Client: What surface does the binder cover on this universal stress protein UspA-like protein from Natrialbaceae?

Target: MSFNTILIGIGPGDRDRMTRLASETIDVAKPTGATIVLLQVFSADEFDDTARKLEFDPSEEDVDADVVARRNMTIHEFIEKFEQAGVDYTIRGEIGKAEEEIVRVAESIDADRVFVGGRNRSPTGKAVFGSVSQAVMLSSPCPVTFVRHELDD

Starting minibinder: NNPADEYSIAVRWKKPDDSGAIVAVAEVFRLGKFVAKFKKYGPRDPRATRERVLAEVGDRFEEIIAENQ

Folding the sequences together gives this model.
């Protein structure tokens, strides 16, 4: 089976421990030659806060979500793994609701596979997938892989 | 390290056949190694039916993880 484009969708929040998500996507991209599109979705508040931490002036015309995403530490960790593996990738940033933007971008780039991660810890045991991952799985135009990720206490 | 965090699940929706049934096809992996493949069915393709089918997929995923512990 041949893949051209694989999307990784990351919602708002600091997700420093995304090792499994990176390795799962690399394991698919490398043998197929697919390009990984790594999408960071920010809330408006998260975008402003991240831009300030990186010393961007958010009032400047040229500050956009792609630039902020590329310099974000979480994204930088993915980039290091992609470079080490020798896979092709691009970085996208969007501002909005994670589930909506992930599905919209998957459609716009004609993604062959979407990868999302998360923990499925619920007191009731009924919420196996997180709300963002579930919404993506319901609405995605292509197959979705849910990757359980490592927990730190 | 939680061994349950070694799992991933790939889910796709099949095109309905002439009966109009929706089918979610799921493949479970542990550290990239295939573990199981299964299907869950619903009678029609409105979004509410997909939510129910996906819940059944999630339940089976958890059962498979538990069975392989």
């Amino acid at each position: 089976m041949s893949f051209n484009t694989i999307l990784i969708g990351i919602g708002p929040g600091d997700r420093d421990r995304m090792t499994r998500l990176a390795s799962e996507t690399i394991d698919v991209a490398k043998p197929t030659g697919a390009t990984i599109v790594l999408l960071q979705v920010f809330s408006a508040d998260e975008f402003d806060d991240t831009a300030r931490k990186l010393e961007f002036d958010p009032s400047e015309e040229d500050v956009d979500a792609d630039v902020v995403a590329r310099r974000n530490m979480t994204i930088h960790e993915f980039i290091e793994k992609f470079e080490q593996a020798g896979v092709d990738y691009t970085i996208r940033g969007e501002i909005g609701k994670a589930e909506e933007e992930i599905v919209r971008v998957a459609e716009s780039i004609d993604a062959d596979r979407v990868f999302v991660g998360g923990r499925n810890r619920s007191p009731t045991g009924k919420a196996v997938f997180g709300s963002v991952s579930q919404a993506v799985m319901l609405s995605s135009p292509c197959p979705v892989t849910f990757v359980r990720h490592e927990l730190d206490d | 390290n939680n061994p349950a965090d070694e799992y991933s699940i790939a889910v796709r929706w099949k095109k309905p056949d002439d009966s109009g049934a929706i089918v979610a096809v799921a493949e479970v992996f542990r550290l990239g190694k295939f573990v199981a493949k299964f299907k869950k069915y619903g009678p029609r393709d409105p979004r509410a039916t997909r939510e129910r089918v996906l819940a059944e997929v999630g339940d089976r995923f958890e059962e498979i993880i538990a069975e392989n512990q």

Consultant: It covers an exposed strand edge and the neighboring helices and loops. The binder's first strand pairs with target Val144, Phe146 and Arg148, while its helix lies across target Phe129, Met137 and Leu138. The structures and binding effects here, however plausible, are computed rather than measured.

Client: In the first round, does the binder's Glu6Ile/Ile9Ser/Glu62Met send binding up, down or flat?

Consultant: Down, by prediction. Ser9 keeps the strand pairing but loses Ile9's packing against target Phe129 and Phe146. Met62 gives up a salt bridge to target Arg148 and a hydrogen bond to Asn120, and Ile6 loses a backbone hydrogen bond to target Arg20. Any of these could contribute.

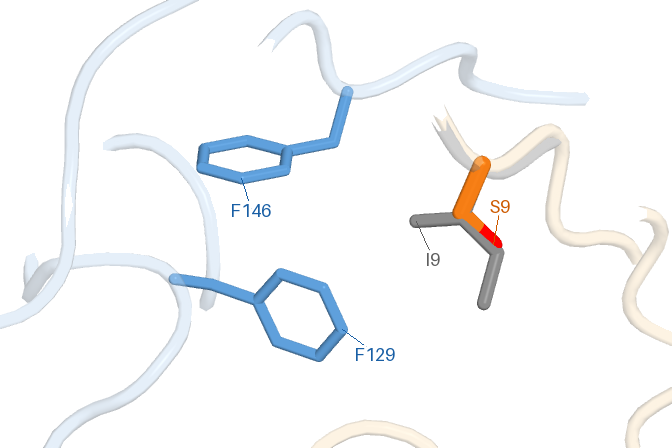
Ile9Ser beside target Phe129 and Phe146, with the old side chain gray, the new one orange and target residues blue. Here and below, any dashes link polar atoms that lie close in one sampled model; only those that persist from model to model count as bonds in the text.

Client: Is Asn2Phe/Ala10Gly/Glu51Ser a gain, a loss or neutral?

Consultant: Neutral in the prediction, though the binder shifts. Phe2 finds target Pro123, while the smaller Gly10 and Ser51 largely let go of target Thr145 and Leu138. These effects may cancel, and the starting design stays.

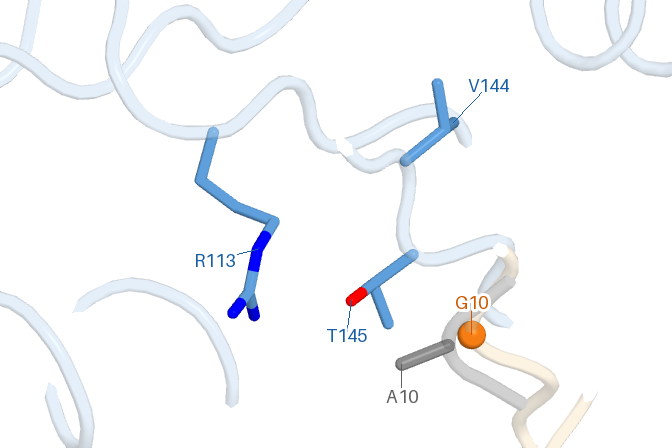
Ala10Gly with target Arg113, Val144 and Thr145.

Client: Should I expect Ala10Val/Trp13Phe/Phe61Glu to leave binding intact or change it?

Consultant: Expect a change for the worse. Val10 adds contact with target Arg113, but Phe13 lacks the ring NH to donate Trp13's hydrogen bond to the target Met137 backbone. Glu61 trades aromatic packing on target Phe129 and Phe146 for a salt bridge to Arg148, possibly a poor exchange.

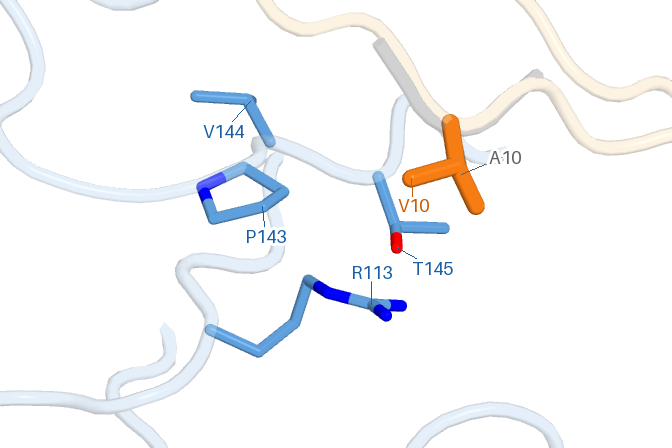
Ala10Val with target Arg113, Pro143, Val144 and Thr145.

Client: Which way does affinity move with Arg50Ala?

Consultant: Sharply downward, as modelled. Both side chains only graze target Leu138, so direct contacts don't explain it. Elsewhere, binder Ser8 and Trp13 lose their hydrogen bonds to the target, hinting that Arg50 helps seat the binder.

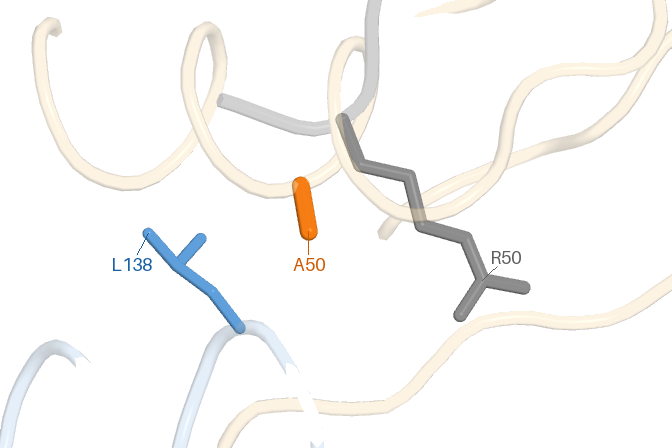
Arg50Ala near target Leu138, with the old binder overlaid on the new pose.

Client: Asn2Asp/Glu6Asp/Ser8Gln: good idea or bad for binding?

Consultant: Bad; predicted binding drops. Asp2 makes no lasting contact, and Asp6 forms a salt bridge to target Arg20. The longer Gln8 loses Ser8's hydrogen bond to target Glu24, and binder Tyr7 unpairs from target Arg148, so a disturbed strand may be responsible.

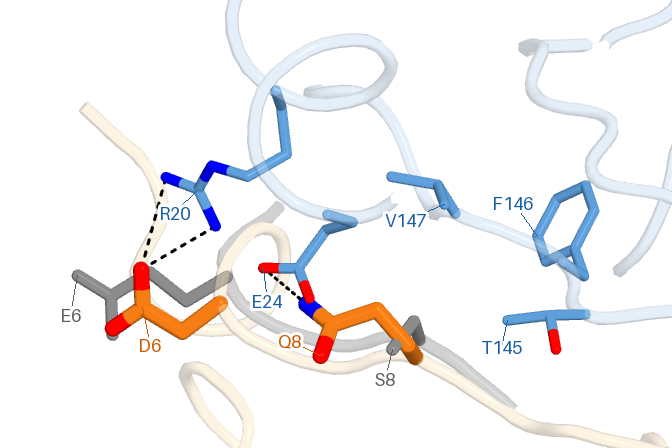
Ser8Gln and Glu6Asp with target Arg20, Glu24 and Val147.

Client: Up, down or flat for Tyr7Phe/Ala10Val/Arg12Trp?

Consultant: Up in the prediction, making this the running best. Phe7 loses a hydrogen bond to target Arg20 but stays paired with Arg148. Val10 and Trp12 offer more nonpolar surface to target Thr145 and Pro143, and valine suits a strand. Binder Arg50 also now hydrogen-bonds to the backbone of target Met137 and Leu138. No single mutation can take the credit.

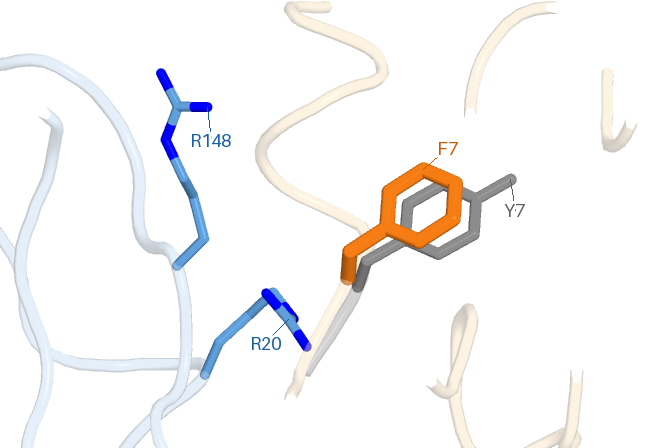
Tyr7Phe with target Arg20 and Arg148.

Client: On that running best, is Arg50Ile/Glu51Asp/Phe61Trp a gain, a loss or neutral?

Consultant: A large predicted loss. Ile50 still touches target Leu138 but cannot donate arginine's hydrogen bonds to the backbone carbonyls at that helix end, a plausible cause. Meanwhile, Asp51 leaves target Leu138 to hydrogen-bond with Gln134, and Trp61 rests on target Arg148 where Phe61 touches Val128.

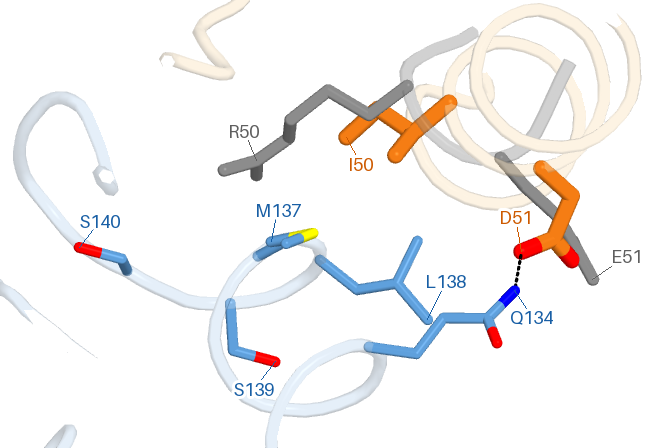
Arg50Ile and Glu51Asp with target Gln134, Met137, Leu138 and Ser140.

Client: Does Phe7Arg leave binding intact or change it?

Consultant: It changes predicted binding much for the worse. The backbone pairing survives, but the new positive charge sits near target Arg20 and Arg148. Repulsion probably explains why the binder shifts and its Asp5 loses hold of both arginines.

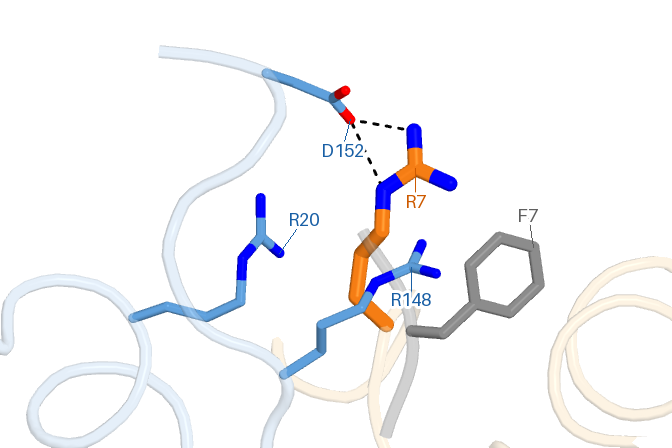
Phe7Arg with target Arg20, Arg148 and Asp152.

Client: Where does affinity go with Glu51Leu?

Consultant: Essentially nowhere, by prediction. Leucine leans on target Leu138 as glutamate does, suggesting the charge matters little. The running best keeps Glu51.

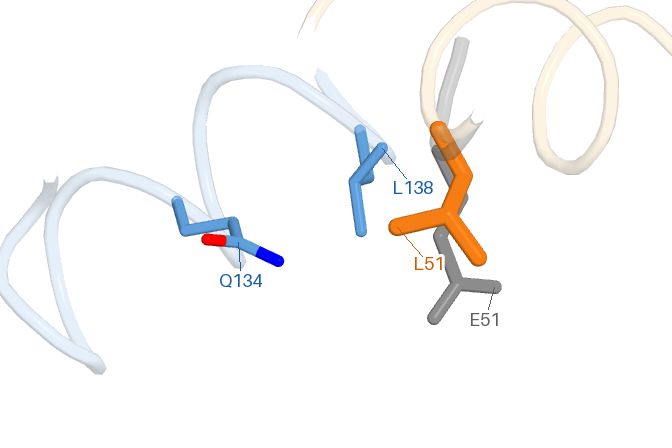
Glu51Leu with target Gln134 and Leu138.

Client: Is Glu6Asp alone a good idea or a bad one?

Consultant: Neither; modelled binding holds steady. In this design either acid merely brushes target Arg20, so shortening it apparently costs little. Glu6 stays.

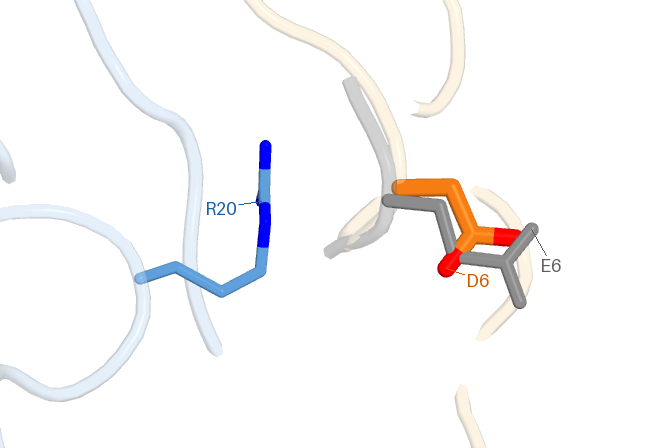
Glu6Asp near target Arg20.

Client: Up, down or flat with Arg50Ala/Glu51Leu/Phe61Lys?

Consultant: Far down, in the prediction. Ala50 forfeits the hydrogen bonds to the target helix end, and Lys61 brings a positive charge close to target Arg148. Leu51 touches target Gln134 and Leu138 and is tolerated alone, so the other two are likelier causes.

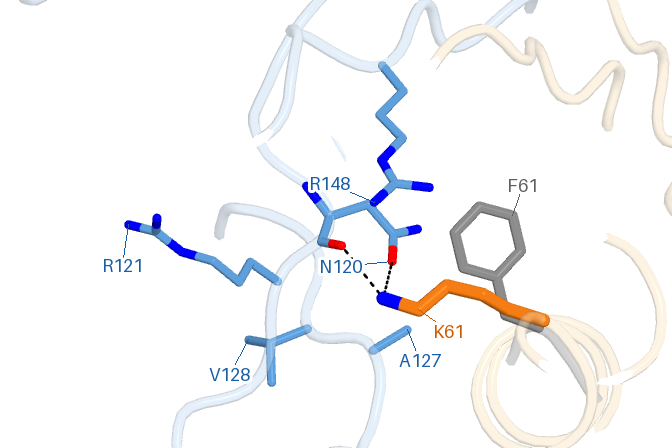
Phe61Lys with target Ala127, Val128 and Arg148.

Client: Gain, loss or neutral for Phe7Val/Arg47His/Arg50Ser?

Consultant: A heavy computed loss. Val7 preserves the strand pairing, but His47 drops the hydrogen bond to target Ser139, and Ser50 seems too short to reach the target backbone. That fits the other Arg50 replacements, though this round doesn't isolate it.

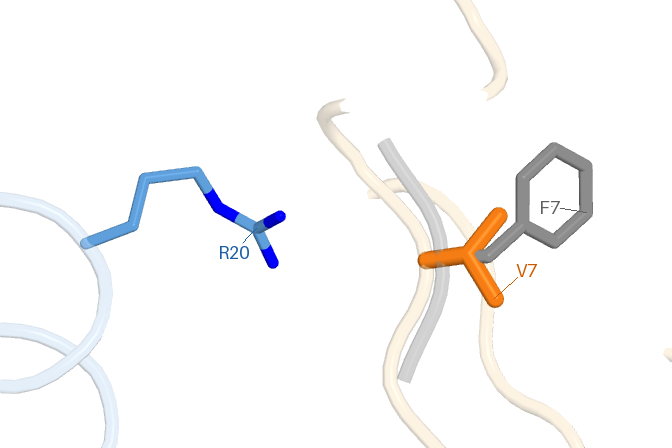
Phe7Val near target Arg20.

Client: Should I expect Pro46Asn to leave binding intact or change it?

Consultant: Expect a change for the better, and it becomes the running best. Neither residue at this loop position has a lasting target contact, so the effect looks indirect, perhaps through a more flexible loop. Binder Ala4 and Trp13 regain hydrogen bonds to target Arg148 and Met137, and Val10 reaches target Arg113, although binder Arg47 releases target Leu138 and Ser139.

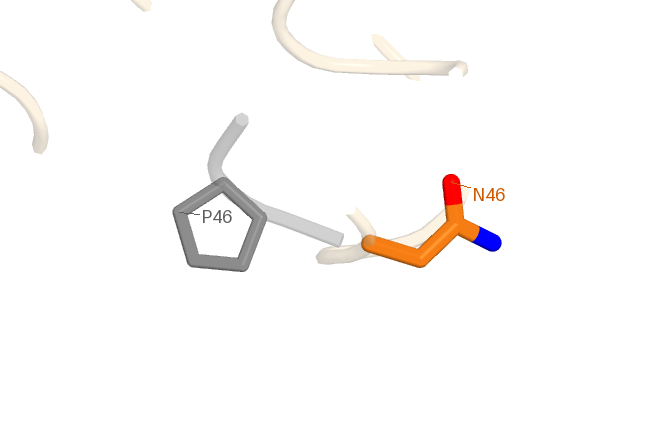
Pro46Asn, with the old binder overlaid on the new pose and no target residue near enough to draw.

Client: Which direction does affinity take with Ala4Met/Ile9Arg/Glu62Pro?

Consultant: Steeply downward, as predicted, with the binder sitting differently. Arg9 abandons target Phe146 for a salt bridge to Glu24, breaking the strand pairing there. Met4 loses its hold on target Arg148, and Pro62 loses both Arg148 and Asn120. Proline may also distort the binder's helix.

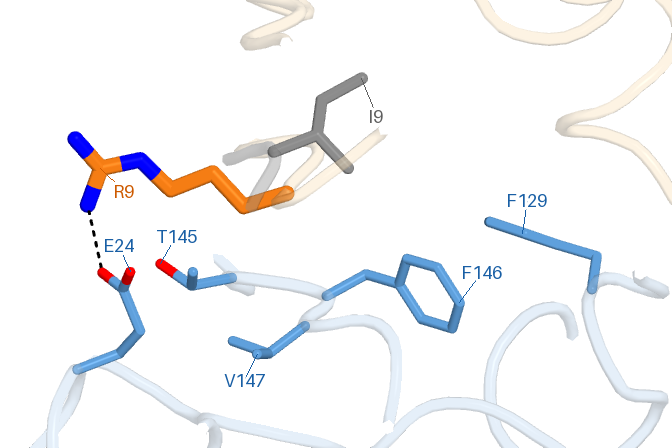
Ile9Arg with target Glu24, Phe129, Thr145 and Phe146.

Client: Ile9Ser/Val10Asn/Trp13Val: good idea or bad?

Consultant: Bad; modelled binding falls a long way. Ser9 loses its packing on target Phe146, and Val13 cannot hydrogen-bond to the target Met137 backbone as Trp13 does. Asn10 replaces packing with hydrogen bonds to target Arg113 and Thr145, which apparently cannot compensate.

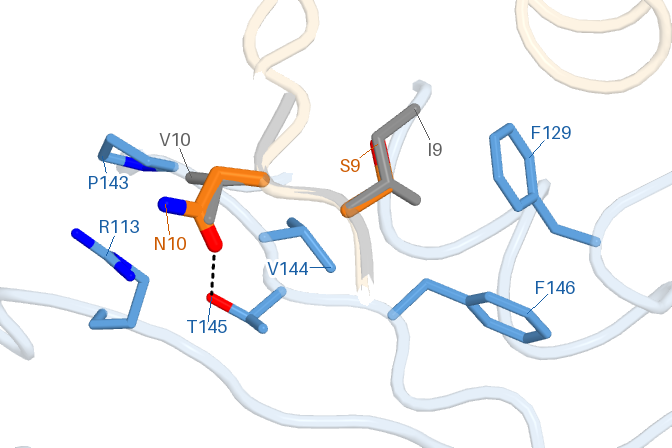
Val10Asn and Ile9Ser with target Arg113, Phe129, Thr145 and Phe146.

Client: Up, down or flat for Leu54Tyr?

Consultant: Far down, by prediction. Both residues sit among target Phe129, Gln134, Met137 and Leu138, so the contacts alone don't explain it. The rigid ring and its hydroxyl may fit poorly in a site that suits leucine.

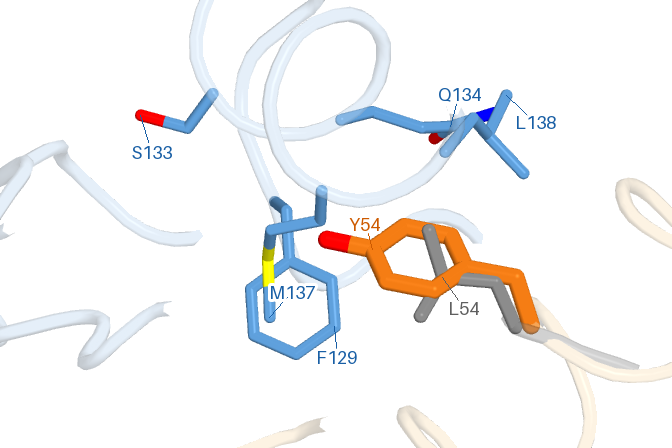
Leu54Tyr with target Phe129, Gln134, Met137 and Leu138.

Client: Which design comes out best overall?

Consultant: The one carrying Tyr7Phe/Ala10Val/Arg12Trp/Pro46Asn. It is predicted to bind far better than the start, with a confidently modelled interface.

Final minibinder: NNPADEFSIVVWWKKPDDSGAIVAVAEVFRLGKFVAKFKKYGPRDNRATRERVLAEVGDRFEEIIAENQ

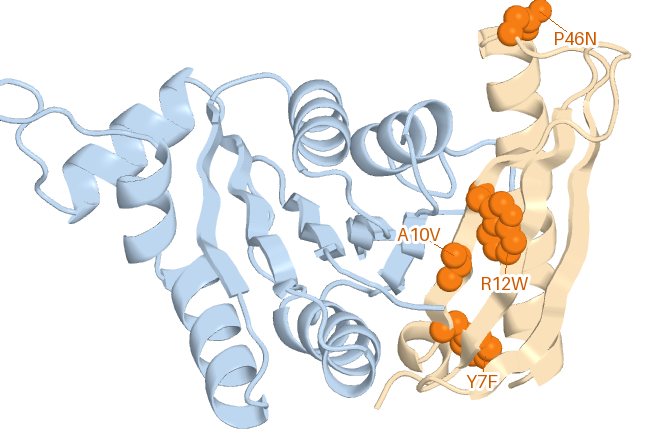
The final complex, with the target pale blue, the binder pale orange and side chains that differ from the start as orange spheres.

Client: So what does this target want from a binder?

Consultant: The predictions favor a strand whose residues 7, 9 and 11 pair with target Arg148, Phe146 and Val144. Its side chains are mostly nonpolar: binder Ile9 on target Phe146, Val10 on Thr145, Val11 on Met137 and Trp12 on Pro143. Binder Phe7 avoids clashing in charge with the target's arginines, and Trp13 can donate to the target Met137 backbone.

On the binder's helix, they favor Arg50 bonding to the target backbone at Leu138, leucine at 54 in the hydrophobic patch, and Asn46 in the preceding loop. Phe61 against target Phe129 and Phe146, and Glu62 beside target Arg148, look worth keeping, though neither is changed alone. Binder positions 6 and 51 have some latitude.

The predictions argue against replacing Arg50, putting tyrosine at 54 or placing positive charge near target Arg20 and Arg148. Less certainly, they also discourage polar residues at binder position 9.